Mutating a nanobody against a DUF192 protein

The target is a DUF192 domain-containing protein from Aliidiomarina minuta: MDIMKLRLSLTFFVLITLSVSCAPSDSPLAEETKQQNLEQHPLCLVSESRRHHIEAEYAVTGEQRAIGLMNRENLETDSGMLFYYPTSERRSFWMFQTLIPLDIAFIASDGEILQVFTMQPCDSDEPRLCVSYPSRQAFRTALEMNAGYFNETGFGPGDYLLDSDCERVAWENWNGLAR

The starting nanobody, numbered sequentially along its chain, is: QVQLQESGGGLVMTGGSLRLSCAVSGRTDDIMVVAWFRQAPGKEREFVSGMYWAIGKSYSADSVKDRFTISRDKTKNTVYLQMNSLKPEDTAVYYCAASDNLLTLEDEYSDAYDYWGQGTQVTVSS

The predicted pose of the binder on its target:
């Protein structure tokens, strides 16, 4: 019997009436792959008229980038993950083992946001059946945030992702760090 | 540039086992998929088994899925193909291939792979 399917139906109705402690720790996917303790740094989204600070974990190795936000159950407001690459190239993303919908921005070497869109969780445990989300252009970094973030904040293509001083790209002094 | 070098092929009797190795070198951090293909004389190259490198999920062709296992040693940057219960039909040159693109339904097509080894011969005798 699939306990997770039955319990999600039953606990949804019961949780409204009981006000007792919840036990959300029974997710069968939470134990497979989850990364923690990535460096986390403040960044700045910049348009002509606005600046908005965010906090991002940095994924700088191939393994860190491949795991990404897998098995995370939530992101805090204004929190995300920056995927930093050694070169600008076209690449694809997937949502395998990613439990929450995400917005992604593909960002040029100079910090310009090139493209934004929303990705939906893959509901298959077979990675080859997950939708692939390709970039239209070569990019140097990608930023993942909660779904709806870019629409709600109004940042998008033509705006910039810069360092915490909102002046220059965060990776200007990162020569050789990405692998 | 990524370089791949296969080893471990040879002659084996029906019912025997071999383990193939693929040493992966160069810029390996961006590799997304590693796979084994094989090509028998006069036939097209065909998919055998593949692995999503960072997460360790694997997939094998139906004809070998109960007998062949792909694995990785992260410390040696080496991918293995363990071949058990070998049959004469398994006789082929075995190739290691890799891609730095996410491959989904295209993971069984050889033209989706960017990097190739030179191949190692496996011969299964009666």
């Amino acid at each position: 019997m699939d306990i997770m399917k039955l319990r999600l139906s039953l606990t949804f109705f019961v949780l409204i009436t009981l006000s007792v402690s919840c036990a959300p720790s029974d997710s069968p996917l939470a134990e497979e792959t989850k990364q923690q303790n990535l460096e986390q740094h403040p960044l700045c989204l910049v348009s002509e008229s606005r600046r908005h600070h965010i906090e991002a974990e940095y994924a700088v190795t191939g393994e860190q980038r491949a795991i990404g936000l897998m098995n995370r159950e939530n992101l805090e407001t204004d929190s995300g993950m920056l995927f930093y690459y050694p070169t600008s190239e076209r690449r694809s993303f997937w949502m395998f083992q990613t439990l929450i919908p995400l917005d992604i921005a593909f960002i040029a070497s100079d910090g310009e946001i090139l493209q934004v869109f929303t990705m939906q969780p893959c509901d298959s445990d077979e990675p080859r059946l997950c939708v692939s989300y390709p970039s239209r252009q070569a990019f140097r970094t990608a930023l993942e945030m909660n779904a709806g973030y870019f629409n709600e904040t109004g940042f998008g293509p033509g705006d910039y992702l810069l360092d915490s001083d909102c002046e220059r790209v965060a990776w200007e002094n990162w020569n050789g760090l990405a692998r | 540039q990524v370089q791949l070098q296969e080893s471990g092929g040879g002659l084996v009797m029906t019912g025997g086992s071999l383990r193939l190795s693929c040493a992966v070198s160069g810029r390996t951090d961006d590799i997304m998929v590693v796979a084994w293909f094989r090509q028998a004389p006069g036939k097209e190259r065909e998919f055998v088994s593949g692995m999503y490198w960072a997460i360790g999920k694997s997939y094998s062709a139906d004809s070998v899925k109960d007998r062949f296992t792909i694995s990785r040693d992260k410390t040696k940057n080496t991918v293995y193909l363990q071949m058990n219960s070998l049959k004469p039909e398994d006789t082929a040159v075995y190739y290691c291939a890799a891609s730095d693109n996410l491959l989904t339904l295209e993971d069984e097509y050889s033209d989706a792979y960017d990097y190739w080894g030179q191949g190692t011969q496996v011969t299964v005798s009666s």

Every structure and outcome here is a computed prediction, not a measurement.

1. What does R27V/A54R/Y59N/L105Y do to the starting design? The binder's Y59 rests against target R128, while R27, A54 and L105 only graze the target. Prediction: the variant scores far below the start, which remains the working design. No reliable pose emerges, so no contact can be blamed.

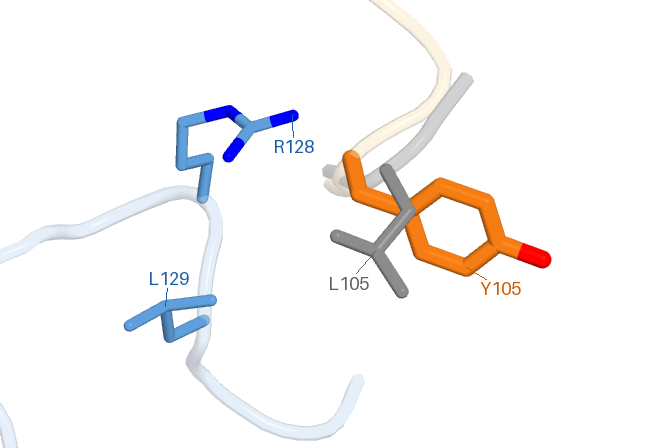
L105Y is overlaid on the earlier pose near target R128 and L129, with the old side chain gray, the new one orange and the target blue. Each close-up shows one of several predicted models, with close polar atoms joined by dashes; the text goes by what most predictions agree on, which may be fewer bonds.

2. How does W53L/K57Y/N101S/L102P fare? K57 in CDR2 touches target P127, L102 in CDR3 lies on target S92, F93 and W94, and W53 and N101 make no lasting contact. Prediction: it scores above the start and becomes the working design. In a shifted pose, Y57 covers target A30 and P127, S101 hydrogen-bonds to the target S92 backbone, and P102 keeps the leucine's partners. L53 stays uninvolved, while L105 gains a backbone hydrogen bond with target R128. A broad ring and a stiffer CDR3 may both help.

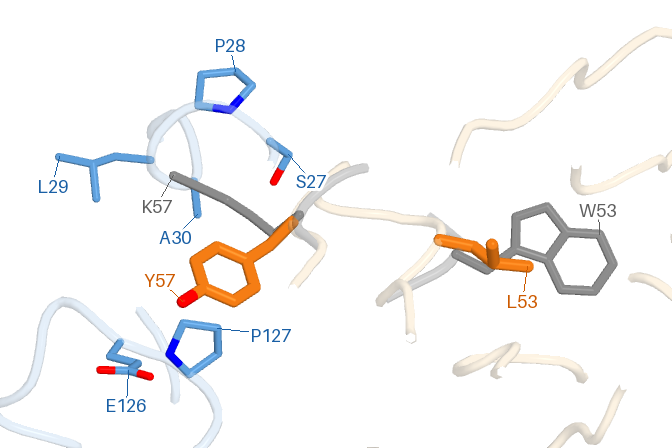
K57Y and W53L are shown in the new pose with target A30 and P127.

3. What follows from D29S/Y57R/S58A/P102A? Y57 and P102 hold the contacts just described, while D29 brushes target T61, G62 and R65, and S58 brushes target D26 and S27. Prediction: the result scores far below the working design. The pose moves, and S29, R57 and A102 all find backbone hydrogen bonds. These apparently cannot make up for other changes, perhaps the loss of the tyrosine and proline rings.

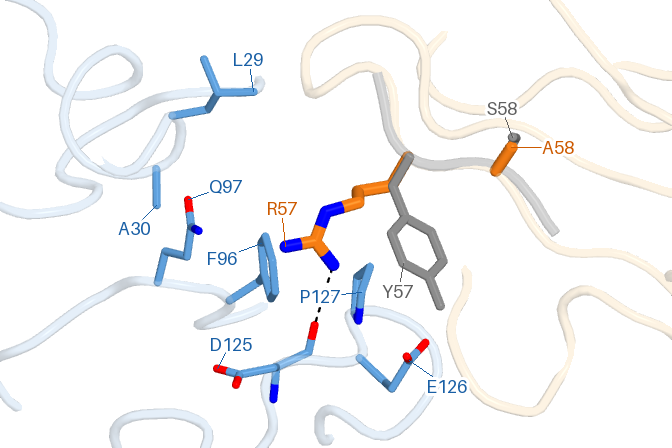
Y57R and S58A are shown with target A30, D125 and P127.

4. What about I55L/P102G/T104S/D107G? I55 sits among target M70, W94, F96 and P127, and P102 on target S92 to W94. T104 touches target R128 and bonds to the C130 backbone, and D107 bonds to target S132. Prediction: this scores below the working design. S104 keeps its contacts, but L55 loses P127, G102 hardly reaches W94, and G107 bonds to nothing. Glycines remove contact surface and probably loosen the loop.

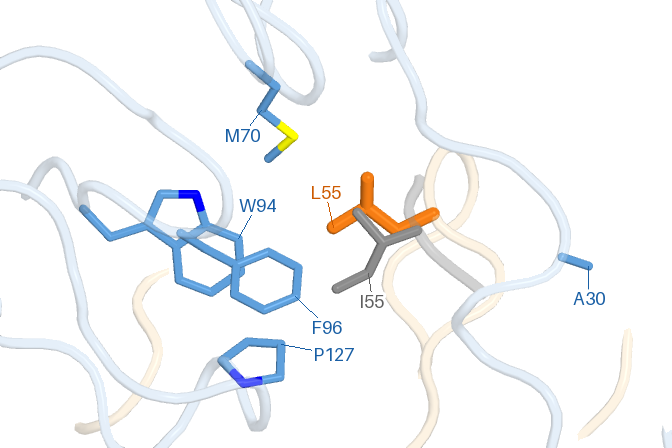
I55L is shown with target M70, W94, F96 and P127.

5. Y59 lies against target R128, and S101 bonds to the target S92 backbone. What does Y59D/S101Q change? Prediction: the pair scores below the working design. D59 forms a salt bridge with R128, and Q101 keeps the bond and reaches target R91, but the pose shifts and P102 leaves target F93. An exposed charge pair may be worth less than a ring against the arginine.

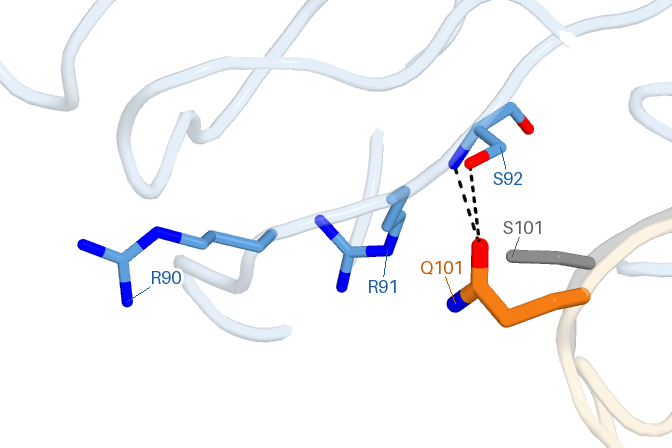
S101Q is shown with target R90, R91 and S92.

6. Where does Y52T/G56P/D100G/E106L land? Y52 contacts target W94, P127 and R128, and G56 has no steady partner. D100 sits near the like charge of target E89, and E106 skims target V131 and S132. Prediction: it scores far below the working design, with no dependable pose. Losing Y52's ring or forcing proline onto a glycine's backbone could each be responsible.

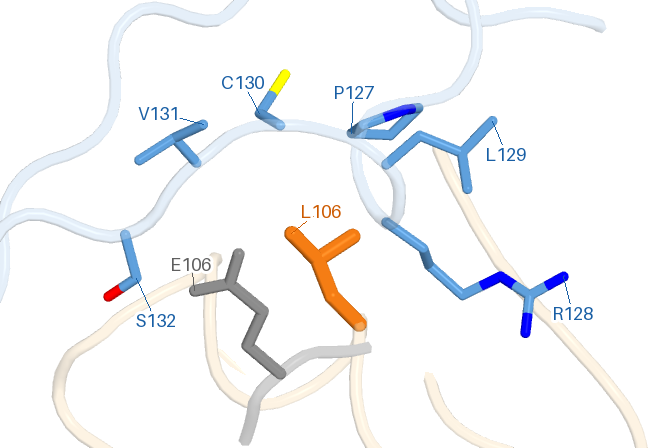
E106L is overlaid on the earlier pose near target V131 and S132.

7. What happens with Y52F/I55V/Y59F/S101E? Both tyrosines touch target R128, I55 meets the hydrophobic patch around target W94, and S101 bonds to target S92. Prediction: the variant scores about level with the working design, which is kept. The phenylalanines retain the tyrosines' contacts, suggesting that the rings matter more than the hydroxyls here. V55 trades target W94 and P127 for A30 and a backbone bond with E31, and E101 still bonds to S92.

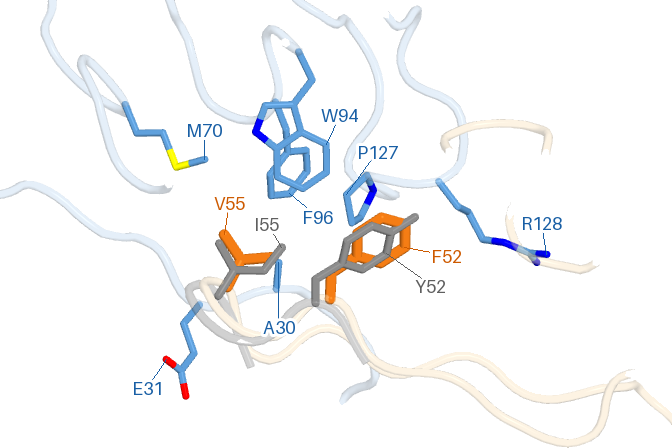
I55V and Y52F are shown with target E31, M70, W94, F96 and P127.

8. S101 and P102 both lie against target S92, with P102 also on F93 and W94. What does restoring the starting residues, S101N/P102L, do? Prediction: the reversion scores below the working design. N101 touches target R91, L102 keeps F93 and W94, and neither holds S92. This supports the serine and proline as a pair without separating their roles.

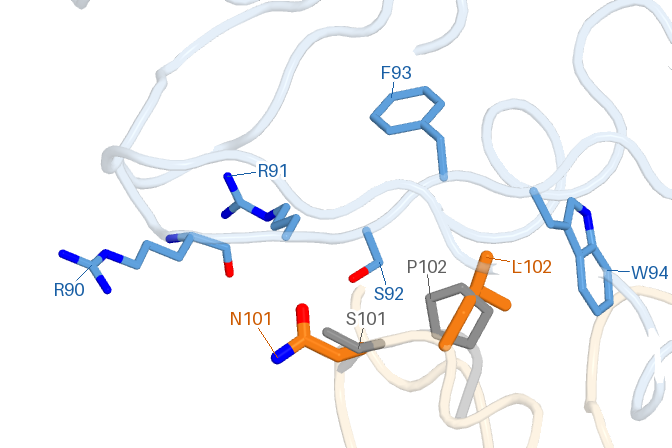
P102L and S101N are shown in the new pose with target R91 to W94.

9. How does R27Y/D29L/P102L/L105Y compare? R27 forms a salt bridge with target E89, D29 skirts target G62, P102 covers target S92 to W94, and L105 holds target R128 and L129. Prediction: it scores below the working design. The pose shifts, Y27 has no partner, L29 meets target R179, and Y105 keeps the backbone bond to R128. S101 loses its bond to S92, hinting that P102 helps position it.

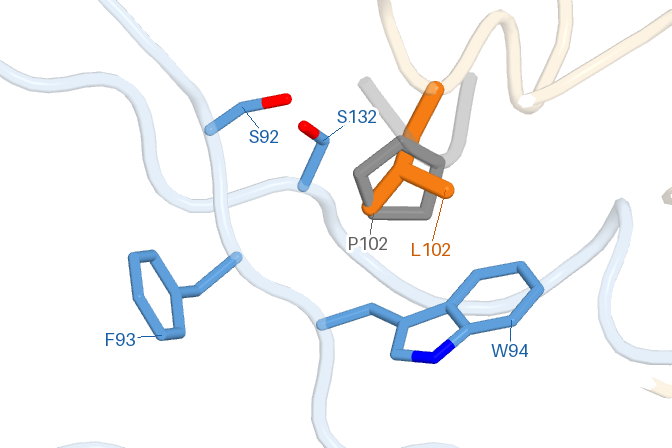
P102L is shown with target S92, F93 and W94.

10. What comes of D29S/D30E/S58R/P102R? D30 pairs with target R65 and touches P86, P102 rests on target S92 to W94, and D29 and S58 make glancing contact. Prediction: the variant scores far below the working design. In an altered pose, E30 loses the salt bridge, R102 leaves F93, and Y52 comes off target P127 and R128. A long, charged side chain at 102 probably suits the aromatic surface poorly.

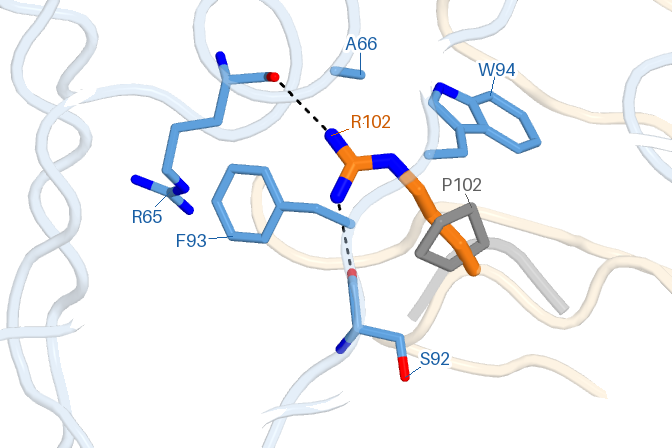
P102R is shown with target S92, F93 and W94.

11. Y57 touches target A30 and P127, and T104 touches target R128 and bonds to the C130 backbone. What is the effect of Y57F/T104L? Prediction: these mutations score below the working design. F57 keeps only P127, L104 has no hydroxyl to offer C130, and the neighbouring L105 lets go of R128. Either lost hydroxyl, or leucine's bulk, may account for it.

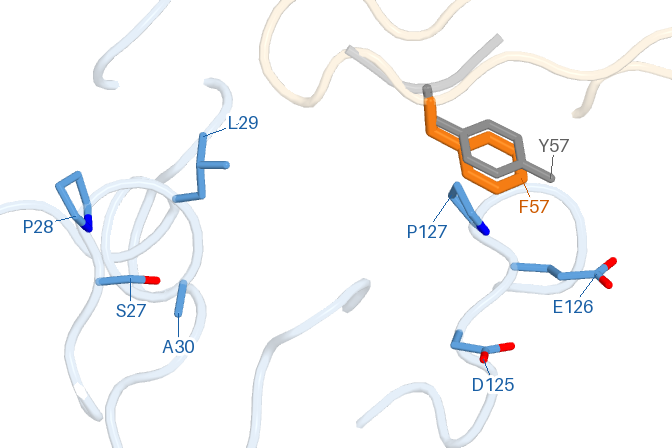
Y57F is shown with target A30 and P127.

12. What does D29P/G56D/L105T/D107P bring? L105 grips target R128 and L129, D107 bonds to target S132, and D29 and G56 have little or no contact. Prediction: it scores far below the working design. The pose changes, T105 scarcely meets R128 although P107 reaches it, and S101 leaves target S92. The prolines may distort their loops, and threonine offers less nonpolar surface than leucine.

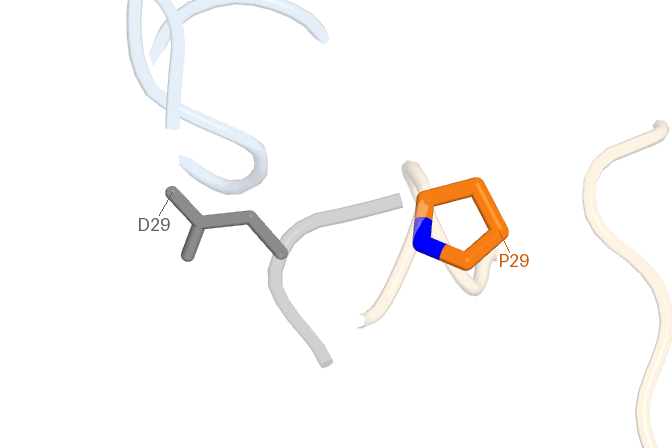
D29P is shown in the new pose, with no target residue close enough to draw.

13. Neither L103 nor A112, both in CDR3, steadily touches the target. What does L103V/A112P do? Prediction: the pair scores above the working design and replaces it. The new residues also stay clear of the target, but E106 gains a hydrogen bond to the target S132 backbone. Valine and proline restrict backbone motion, so the benefit may come indirectly from loop shape.

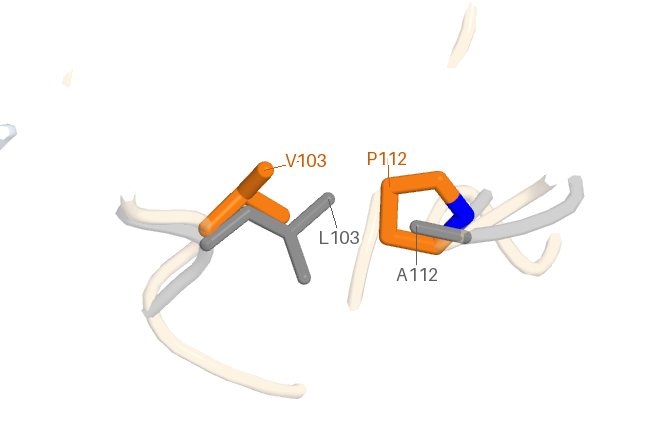
L103V and A112P are shown, with no target residue close enough to draw.

14. How does I55A/Y57R/P102D/D107G turn out? I55 contacts target M70, W94, F96 and P127, Y57 meets P127, P102 covers target S92 to W94, and D107 bonds to target S132. Prediction: it scores far below the working design and yields no trustworthy pose. Shrinking one nonpolar contact and putting charges on others plausibly undermines the hydrophobic core.

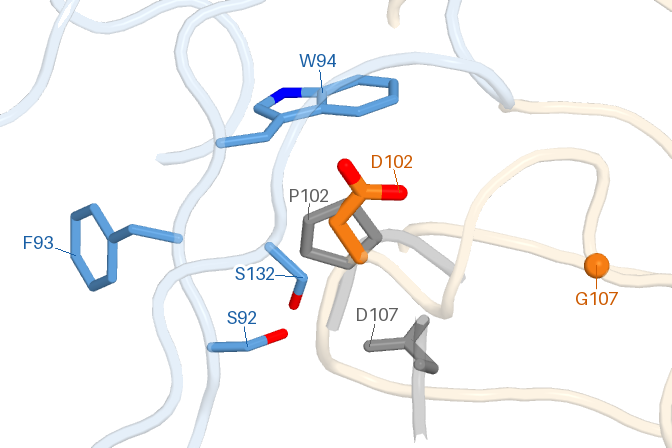
P102D and D107G are overlaid on the earlier pose near target W94 and S132.

15. And Y57H/Y59D/T104I/L105I? Y57 lies on target P127, while Y59, T104 and L105 surround target R128, with T104 also reaching W94 and C130. Prediction: the variant scores far below the working design. The pose slides, D59 ends up near the like charge of target E126, and I105 and Y52 lose R128. H57 and I104 keep some contact, but the thinner cover around R128 is a likely cost.

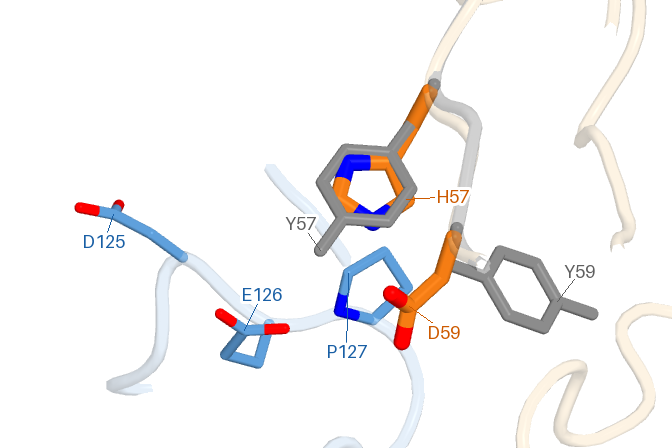
Y57H and Y59D are shown in the new pose with target D125, E126 and P127.

16. What results from D30S/I55L/Y57S/T104R? D30 pairs with target R65, I55 and Y57 share target P127, and T104 contacts target W94, R128 and C130. Prediction: this scores below the working design. L55 preserves its contacts, but S30, S57 and R104 only brush the target. Serine is probably too small to cover P127, and R104 brings positive charge near R128.

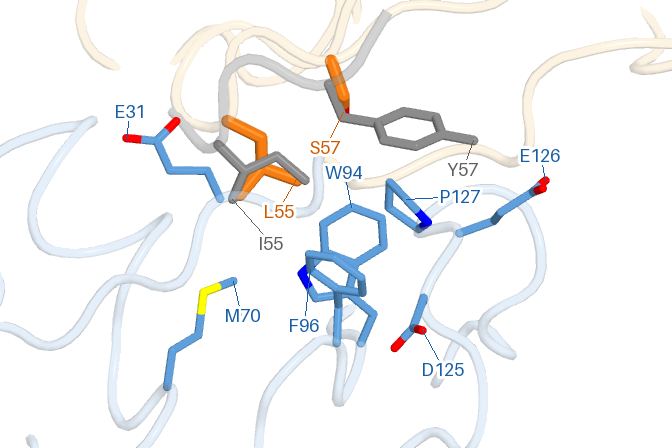
I55L and Y57S are shown with target M70, W94, F96 and P127.

17. Where does D29E/D30G/A54V/T104S stand? D29 and D30 now both pair with target R65, and D29 bonds to the G62 backbone. A54 grazes target A66, and T104 contacts target W94, R128 and C130. Prediction: it scores above the working design and takes its place. The longer E29 keeps G62 and forms a salt bridge with target R179, while V54 fits against the target helix at E63 and A66. G30 and S104 make little contact and CDR3 loses hydrogen bonds, but Y57 and Y59 now both bond to R128. The gains seem to outweigh the losses, though no single mutation can be credited.

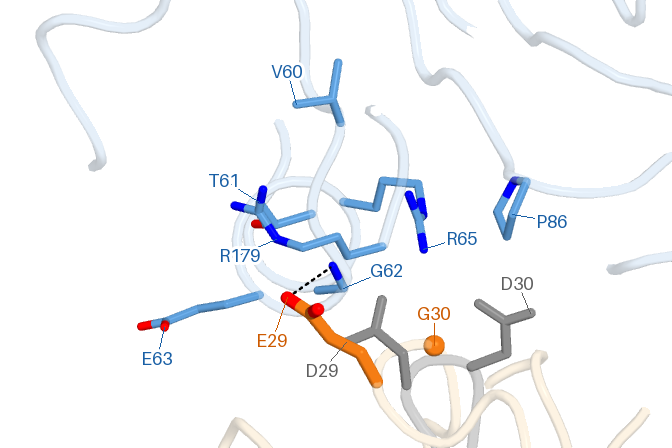
D29E and D30G are shown with target G62, R65 and R179.

18. What does G56P/Y57R/S58L/Y59H do to CDR2? Y57 and Y59 both press on and bond to target R128, G56 skims target P28, and S58 has no steady partner. Prediction: the variant scores far below the working design, without a credible pose. Removing both tyrosines and constraining the backbone at 56 are plausible causes.

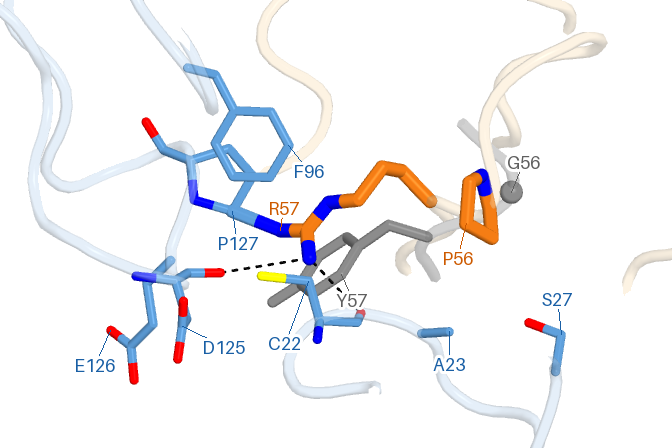
Y57R and G56P are shown with target F96, D125, E126 and P127.

The best design overall comes from step 17 and carries the mutations of steps 2, 13 and 17. It scores far above the start and has a confidently modelled interface: QVQLQESGGGLVMTGGSLRLSCAVSGRTEGIMVVAWFRQAPGKEREFVSGMYLVIGYSYSADSVKDRFTISRDKTKNTVYLQMNSLKPEDTAVYYCAASDSPVSLEDEYSDPYDYWGQGTQVTVSS

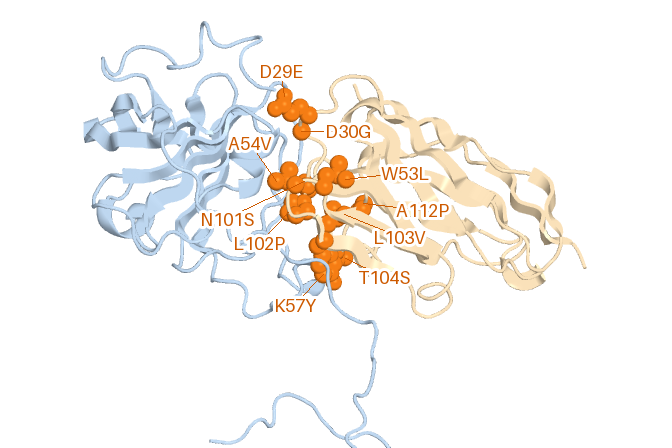
The final complex is shown with the target pale blue, the binder pale orange and the side chains that differ from the start as orange spheres.

The predictions favor nonpolar cover for target M70, F93, W94, F96 and P127, supplied by an aromatic ring at binder position 52, a branched aliphatic residue at 55 and proline at 102. Serine at 101 adds a hydrogen bond to the target S92 backbone. Target R128 is best surrounded by the binder's Y52, Y57, Y59 and L105, with E106 as a counter-charge. At the edge, the predictions favor an acidic residue at 29 for target G62 and R179, and valine at 54 against target A66.

They disfavor variants that replace P102, or that carry arginine at 57, aspartate at 59, proline at 56 or a large side chain at 104, although each of these was tried only alongside other mutations. New polar bonds generally do not rescue a variant that gives up its nonpolar core contacts.